# A nanobody against a DUF3887 protein from Spirosoma pollinicola

The target is a DUF3887 domain-containing protein from Spirosoma pollinicola, and the sequence used may represent one domain of it. The binding site spans several β-strands, their connecting loops and a neighboring helix.

Target sequence: MNHTTLFLIAGLLAHVAQAQTFRASATNSKLDSLAKLAQRFTNNNQPDSLYALMGDDFKKAISMNRVKQVLRGINKEAGEWISLESQAVTGGVAHYKAVFKLMSFNFYISQDKQGKIYTYLFKPL

Starting nanobody: QVQLQESGGGLVQPGGSLRLSCAASGSPISIYNMGWYRQPPGKQREWVATINHYGSLGYADSVKGRFAISRDNAKNTVYLQMNDLKPEDTAVYYCNALWGTDESWGQGTQVTVSS

Predicted starting complex, target first:
Amino acid sequence: MNHTTLFLIAGLLAHVAQAQTFRASATNSKLDSLAKLAQRFTNNNQPDSLYALMGDDFKKAISMNRVKQVLRGINKEAGEWISLESQAVTGGVAHYKAVFKLMSFNFYISQDKQGKIYTYLFKPL
Amino acid sequence: QVQLQESGGGLVQPGGSLRLSCAASGSPISIYNMGWYRQPPGKQREWVATINHYGSLGYADSVKGRFAISRDNAKNTVYLQMNDLKPEDTAVYYCNALWGTDESWGQGTQVTVSS
């Protein structure tokens, strides 16, 4: 009997099971926390606090003043951010239905290696 | 804004292989989460694979073990190696780049897996 073949098959099955379980659980909870902080800072008009959640790579293209402009625009056109309704997590990007008083969006958020915001995107439904 | 152009699609028999390329211009891809999506005939666009900006990989269950995403930052290009192709892999394949508040899509390349 070939012990090397049996060892390789058992190792492959264990890796597949561990990867699926870990990925589904861990990625969703961290991104949920970031999204809820972003919701709170948006509703409390705290652009400095929201910007502090954003990672260095995110900040290379997007300034504090741009974040302030985006928050003002959301406040005027959409109103209060009422809820985040989880839709999916694919490729490390969490997708929500973001419900505001006056309209709703598809919302996408991801994090960098340091756990800071890397993607922060609203799209029409 | 990064502009994306896919190539390498075509007609292939079941069990065959194709390598898709996504050439980027206008910005370096090194800072983007890069991904492949596909739209089968008459169906919604679905996620296939992602390589994030620090090299971590993700795959849809339907393609795990058969497809491999990679990137070459020096060539500003992302690849999708597709092996053991099946008729259900028939779709238009789209490249996607995602960073900050920016999202870009290519125009797509047709992959047809048929006898």
């Amino acid at each position: 009997m070939n012990h090397t073949t049996l060892f390789l098959i058992a190792g492959l099955l264990a890796h597949v099971a561990q990867a699926q379980t870990f990925r589904a659980s861990a990625t969703n909870s961290k991104l949920d926390s970031l999204a809820k902080l972003a919701q709170r800072f948006t509703n409390n008009n705290q652009p400095d606090s929201l910007y502090a959640l954003m990672g260095d790579d995110f900040k290379k293209a997007i300034s504090m003043n741009r974040v302030k402009q985006v928050l003002r625009g959301i406040n005027k056109e959409a109103g209060e951010w009422i809820s985040l309704e989880s839709q999916a997590v694919t490729g490390g990007v969490a997708h929500y239905k973001a419900v505001f008083k006056l309209m709703s969006f598809n919302f996408y958020i991801s994090q960098d290696k340091q756990g800071k915001i890397y993607t922060y995107l609203f799209k029409p439904l | 804004q990064v502009q994306l152009q896919e190539s390498g699609g075509g007609l292939v028999q079941p069990g065959g292989s194709l390598r898709l390329s996504c050439a980027a211009s206008g910005s370096p891809i090194s800072i983007y989460n890069m991904g492949w999506y596909r739209q089968p005939p008459g169906k919604q666009r679905e996620w296939v694979a992602t390589i994030n900006h620090y090299g971590s990989l993700g795959y849809a269950d339907s393609v795990k073990g058969r497809f491999a995403i990679s990137r070459d930052n020096a060539k500003n290009t992302v690849y999708l190696q597709m092996n053991d192709l099946k008729p259900e892999d028939t779709a238009v394949y789209y490249c996607n780049a995602l960073w900050g508040t920016d999202e870009s899509w290519g125009q797509g390349t047709q992959v047809t897996v048929s006898s």

Residues are numbered sequentially along each chain, without an antibody numbering scheme. All structures and outcomes are computed rather than measured, with differences in binding reflecting how a predictive model rates each interface.

At the outset, the nanobody's CDR3 loop lies between the target's helix and the strand carrying Tyr118. CDR1 also meets Tyr118, CDR2 reaches Asp112 and Lys113, and framework Trp47 covers the target's Thr90 and Gly91. Each design alters the template, meaning the best nanobody so far, and is compared with it. Changes always refer to nanobody residues.

## Tyr54Gln/Trp99Tyr/Glu103Asp

These changes are predicted to diminish binding sharply. In the template, Tyr54 rests on the target's Asp112 and Lys113, Trp99 on Asp57, Ala61 and Tyr118, and Glu103 forms a salt bridge with Lys123. All are replaced by smaller side chains, and no reliable pose emerges to show which loss matters.

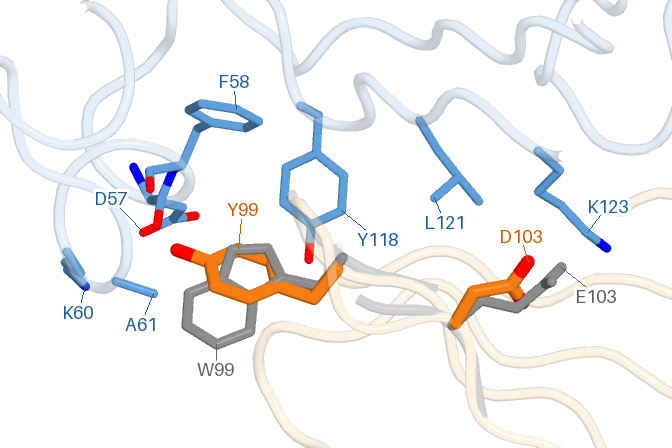
Trp99Tyr/Glu103Asp laid onto the template's pose near target Asp57, Tyr118 and Lys123, with old side chains gray, new ones orange and target residues blue. The close-ups each come from a single predicted structure, whose polar contacts are dashed; the discussion ignores those that don't recur across predictions.

## Thr50Gly/Glu103Asp

This pair is expected to hurt, and its placement is uncertain. Glycine removes the CDR2 side chain touching the target's Gly91, while aspartate may be too short to reach Lys123 comfortably.

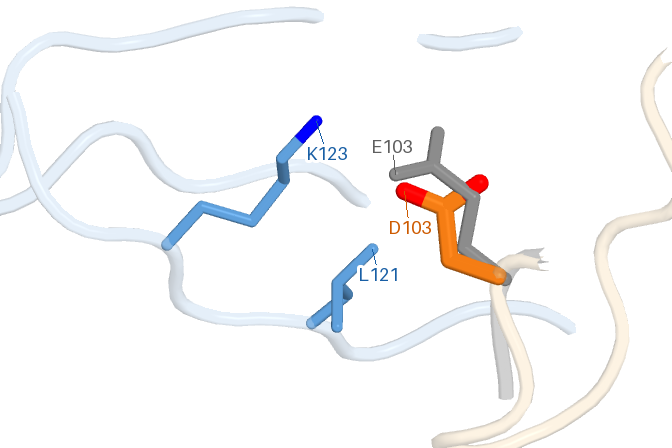
Glu103Asp laid onto the template's pose beside target Leu121 and Lys123.

## Gly100His

Gly100His is computed to be strongly favorable. Glycine offers only backbone hydrogen bonds, to the target's Tyr118 and Tyr120. Histidine keeps the backbone pairing with Tyr120, hydrogen-bonds to the Tyr118 backbone, and packs against Asp57, Phe58 and Tyr118. Its polar ring plausibly fills unused space between helix and strand.

As the pose shifts, the nanobody's Trp99 gains a backbone hydrogen bond to the target's Thr119 and loses its bond to Asp57, while CDR1 gives up some packing. This design becomes the template.

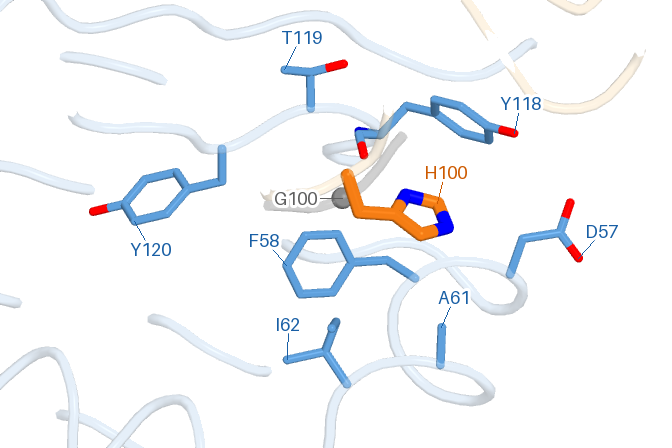
Gly100His among target Asp57, Phe58, Tyr118 and Tyr120.

## His53Tyr/His100Tyr/Thr101Met

The resulting nanobody is expected to be a much weaker binder. Tyr53 adds a hydrogen bond to the target's Lys113 backbone, Tyr100 extends to Ala61 and Ile62, and Met101 reaches Val70. The pose moves, however, and Trp99 loses its backbone bond to Thr119. The added bulk may displace the loops despite the extra contacts.

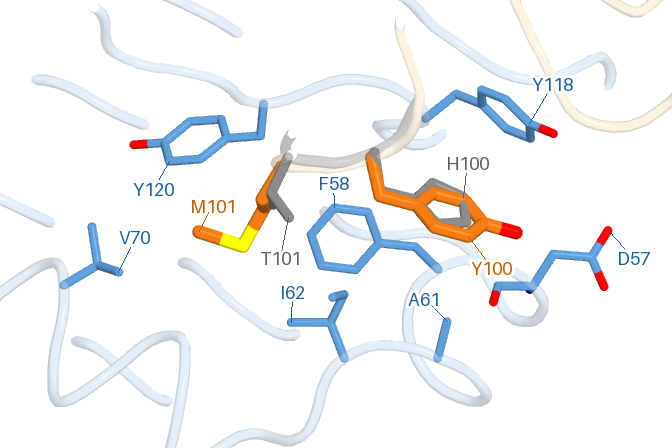
His100Tyr/Thr101Met with target Phe58, Ile62, Val70 and Tyr118.

## Tyr54Arg/Leu98Tyr

Together these are expected to hurt badly, leaving no dependable pose. Leu98 sits against the target's Val93 and Thr119, where tyrosine may not fit. Arginine at 54 also brings positive charge near Lys113, so either change could be responsible.

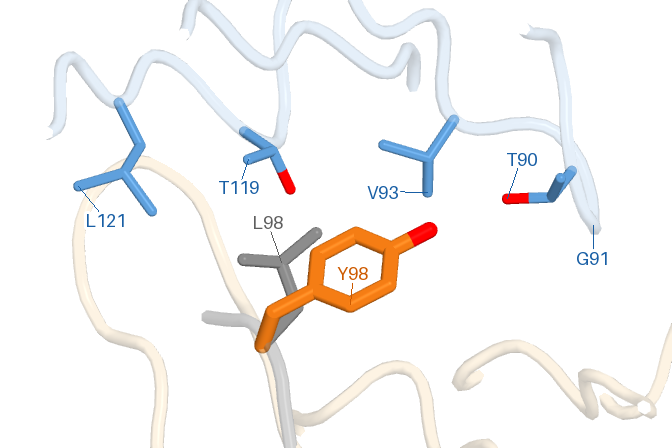
Leu98Tyr laid onto the template's pose near target Val93 and Thr119.

## Ile31Tyr/Thr50Ser

The computed effect is unfavorable. Position 31 keeps its backbone hydrogen bond to the target's Tyr118, but Ser50 only grazes Thr90 and Gly91. Threonine's methyl group may be needed to cover this shallow surface, although the change is not tested alone.

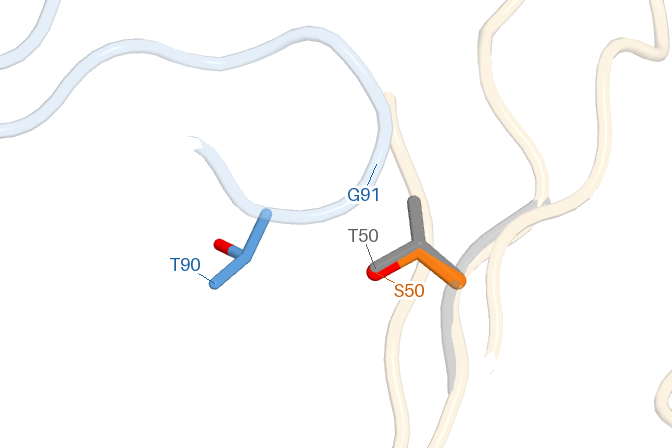
Thr50Ser beside target Thr90 and Gly91, with the old binder laid onto the new pose.

## Trp99Phe/His100Ala

Predicted binding is essentially unchanged. Ala100 keeps backbone pairing with the target's Tyr118 and Tyr120 and still touches Phe58, while Phe99 takes over packing against Asp57 and Tyr118. One ring may compensate for the loss of its neighbor. The template keeps Trp99 and His100.

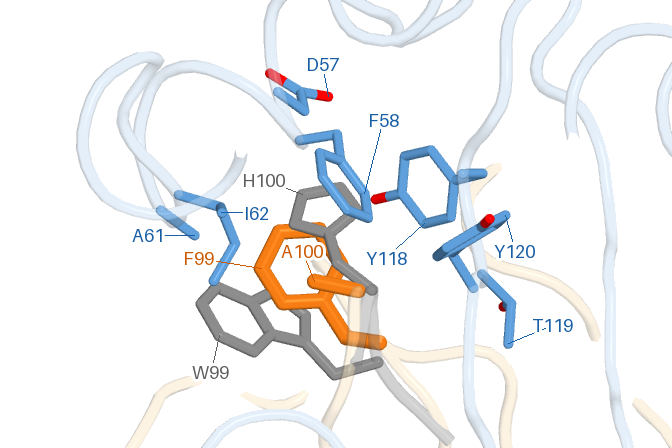
Trp99Phe/His100Ala near target Asp57, Phe58 and Tyr118, with the old binder laid onto the new pose.

## Ser56Asp

Ser56Asp is predicted to diminish binding greatly. This CDR2 serine has no steady contact, and aspartate merely brushes the target's Lys113 without forming a salt bridge. The pose shifts and Trp99 loses its backbone bond to Thr119, but local contacts do not explain so large a penalty.

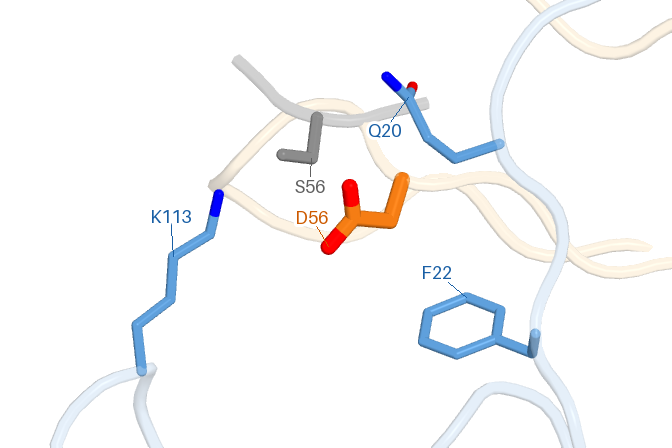
Ser56Asp with target Gln20, Phe22 and Lys113.

## Asn33Thr/Thr50Ile

A far weaker binder is expected, with no trustworthy pose. In the template, Asn33 of CDR1 lightly touches the target's Val93, Ser110 and Thr119, and Thr50 meets Gly91. Branching at 33 or greater bulk at 50 could disturb this close approach.

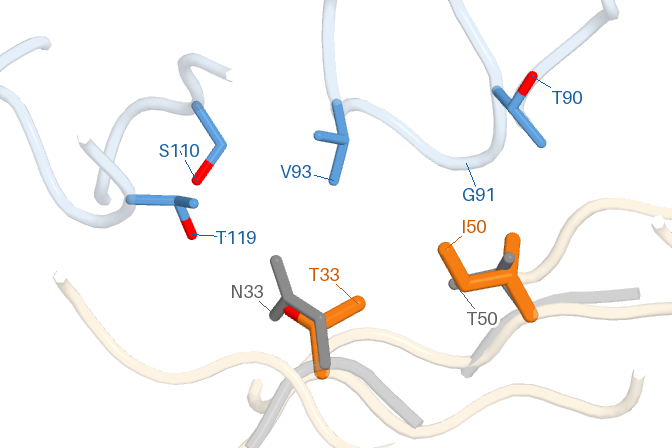
Asn33Thr/Thr50Ile near target Gly91, Val93 and Ser110.

## Ile31Lys/Leu98Ile/His100Gly

This combination is computed to be highly unfavorable and cannot be placed with confidence. It alters residues facing the target's Tyr118 and Val93 and removes the histidine ring from beside Phe58. That reversal is a likely contributor, given the earlier result for Gly100His.

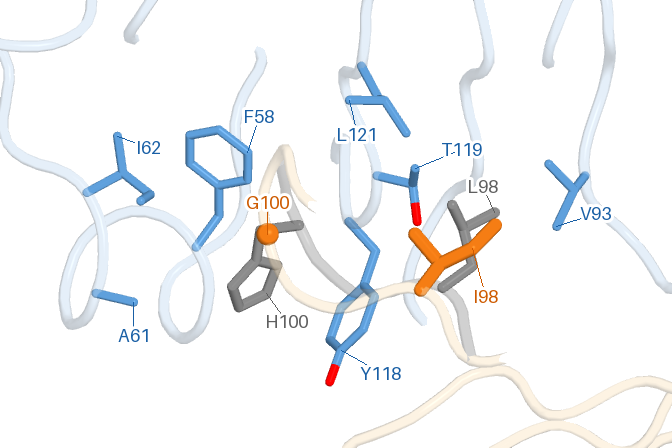
Leu98Ile/His100Gly laid onto the template's pose near target Phe58, Val93 and Tyr118.

## Leu98Asp/Trp99Ile/Asp102Lys

These CDR3 changes are expected to hurt severely, and the pose is unresolved. Aspartate would put a charge against the target's nonpolar Val93, a plausible cost. The replacements near Ala61 and Leu121 may also contribute.

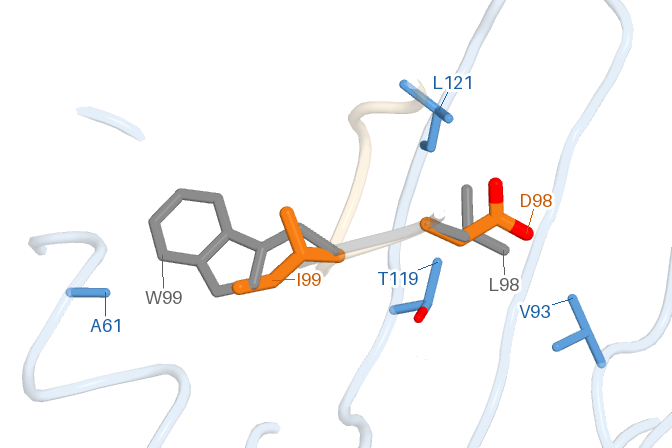
Leu98Asp/Trp99Ile laid onto the template's pose near target Ala61, Val93 and Thr119.

## Asn33Tyr

Predicted binding diminishes markedly with Asn33Tyr. The ring packs against the target's Val93, Ser110 and Tyr118, where asparagine makes only light contact with the surface. Yet the pose shifts and Trp99 again loses its backbone bond to Thr119, suggesting that tyrosine acts as a wedge.

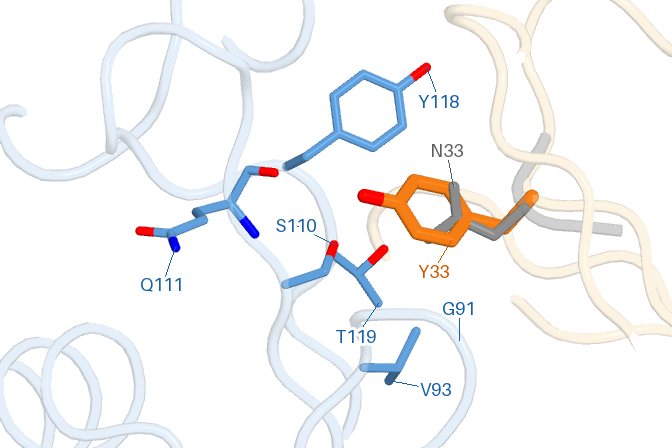
Asn33Tyr against target Val93, Ser110 and Tyr118.

## Tyr54Glu

Tyr54Glu is expected to give a weaker binder. Glutamate still contacts the target's Asp112 and Lys113 and adds a hydrogen bond to the Lys113 backbone. A broad, neutral ring probably suits this loop better than a negative charge beside Asp112.

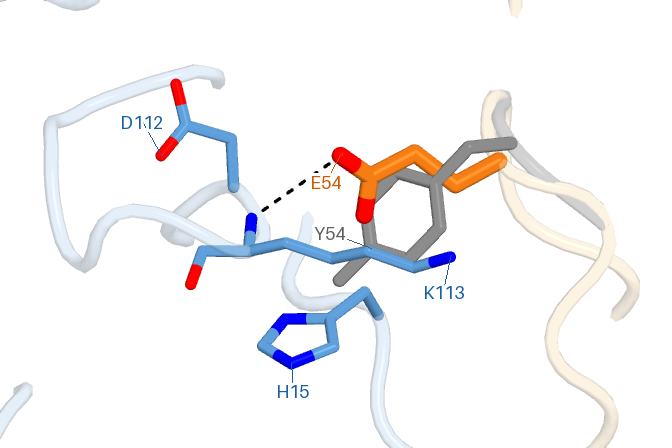
Tyr54Glu beside target Asp112 and Lys113, with the old binder laid onto the new pose.

## Thr101Ser/Asp102Asn

The pair is computed to be very unfavorable and yields no convincing pose. Serine lacks a methyl group that may help Thr101 pack on the target's Phe58, and asparagine removes a charge near Leu121. Their effects cannot be separated.

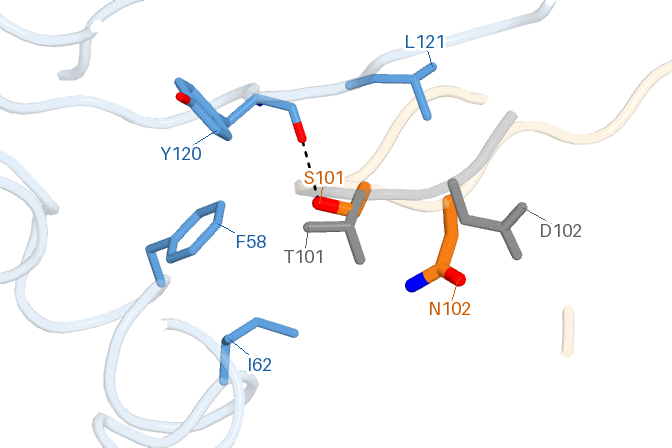
Thr101Ser/Asp102Asn near target Phe58, Ile62 and Leu121.

## Thr50Ile

On its own, Thr50Ile is predicted to diminish binding substantially. Isoleucine packs on the target's Gly91 just as threonine does, so the contacts offer no explanation. Extra bulk or loss of the hydroxyl may matter, and this change could account for the Asn33Thr/Thr50Ile result.

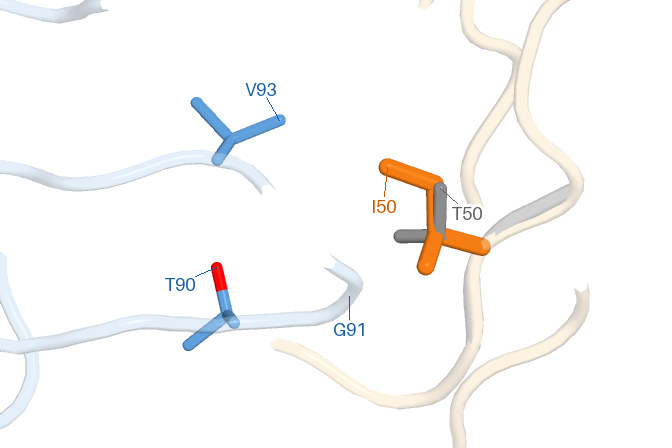
Thr50Ile near target Thr90, Gly91 and Val93, with the old binder laid onto the new pose.

## Ile31Thr/Thr101Tyr

These changes are expected to help. Position 31 retains its backbone bond to the target's Tyr118. Tyr101 extends beyond Phe58 to Leu8, Ala61 and Ile62 and hydrogen-bonds to the Ala61 backbone, while His100 also meets Ala61 in the shifted pose. Better coverage of this nonpolar patch may explain the gain, though neither change is isolated. Both enter the template.

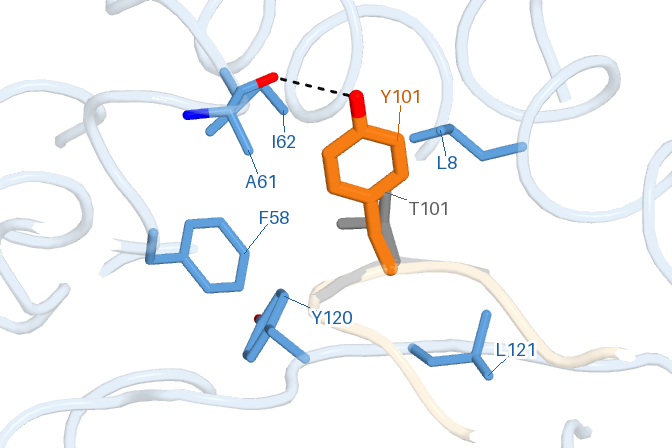
Thr101Tyr near target Leu8, Phe58, Ala61 and Ile62, with the old binder laid onto the new pose.

## His53Thr/Asp102Leu/Glu103Trp

This design is expected to be a much weaker binder, and its pose is uncertain. It removes the His53 ring from the target's Tyr118, makes peripheral position 102 nonpolar, and eliminates the charge that pairs with Lys123.

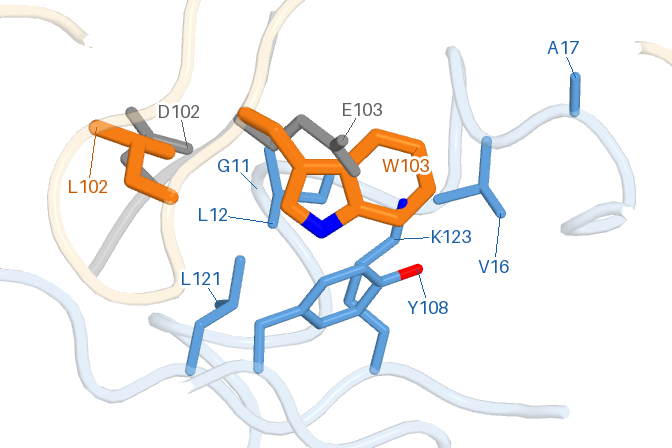
Asp102Leu/Glu103Trp laid onto the template's pose near target Tyr108, Leu121 and Lys123.

## Trp99Gly/Asp102Thr

Trp99Gly/Asp102Thr is predicted to boost binding. Glycine gives up packing on the target's Ala61 but keeps the backbone bond to Thr119, and Thr102 only skims Leu121. No new contact accounts for the gain, which might reflect a more relaxed loop or the removal of charge. Both changes pass into the template.

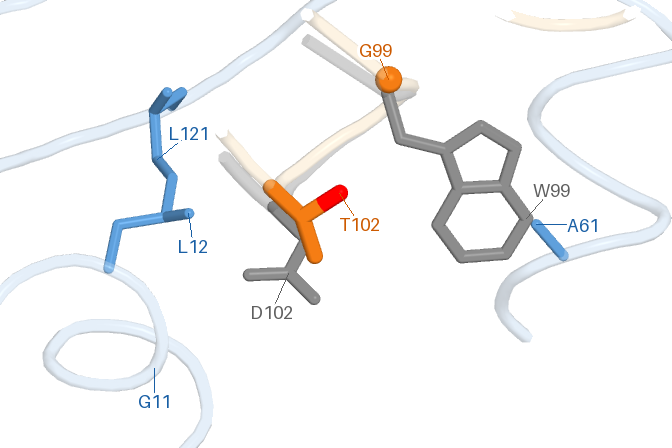
Trp99Gly/Asp102Thr with target Ala61 and Leu121.

## Thr31Lys/Leu98Ile/Tyr101Thr

The set is computed to be favorable and becomes the template. Lys31 preserves the backbone bond to the target's Tyr118, and Ile98 adds Tyr108 to its contacts with Val93 and Thr119. Thr101 trades Ala61 for Phe58 and Ile62. Elsewhere, the nanobody's Asn33 packs on Val93 and hydrogen-bonds to Ser110, and Glu103 meets Tyr108, suggesting closer seating on the strands.

Lys31 and Ile98 also appear in the unfavorable design with Gly100, so their value may depend on the rest of CDR3.

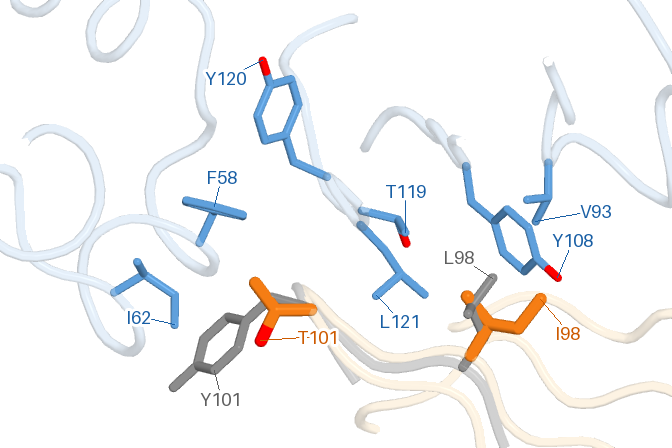
Leu98Ile/Tyr101Thr with target Phe58, Ile62, Val93 and Tyr108.

## What the predictions favor

The best design overall carries Ile31Lys/Leu98Ile/Trp99Gly/Gly100His/Asp102Thr. It has a confidently modelled interface and is expected to be a much stronger binder than the starting nanobody.

Final nanobody: QVQLQESGGGLVQPGGSLRLSCAASGSPISKYNMGWYRQPPGKQREWVATINHYGSLGYADSVKGRFAISRDNAKNTVYLQMNDLKPEDTAVYYCNAIGHTTESWGQGTQVTVSS

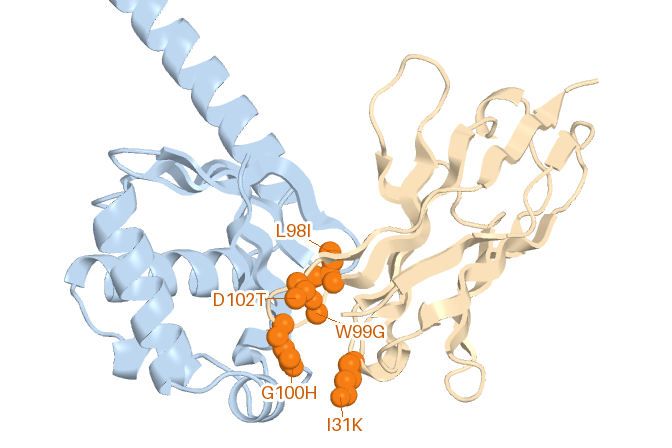
The final complex, with the target pale blue, the binder pale orange and side chains that differ from the start as orange spheres.

The predictions favor backbone hydrogen bonds from nanobody positions 31, 99 and 100 to the target's Tyr118, Thr119 and Tyr120. Side chains can vary at 31, and 99 needs none in the final setting. Histidine at 100 supplies the clearest single gain, packing between helix and strand, although alanine with Phe99 performs comparably in an earlier template.

Around this core, the preferred residues are a branched aliphatic at 98 against the target's Val93, threonine or tyrosine at 101 near the helix, and glutamate at 103 for Lys123. The favored designs also keep compact, polar Asn33 and Thr50, the rings of His53 and Tyr54, and framework Trp47 over the target's Thr90 and Gly91.

The clearest changes to avoid are tyrosine at 33, isoleucine at 50, and the acidic replacements at 54 and 56. Added contacts are a poor guide here, especially when they come with a shifted pose that loses the backbone bond to the target's Thr119.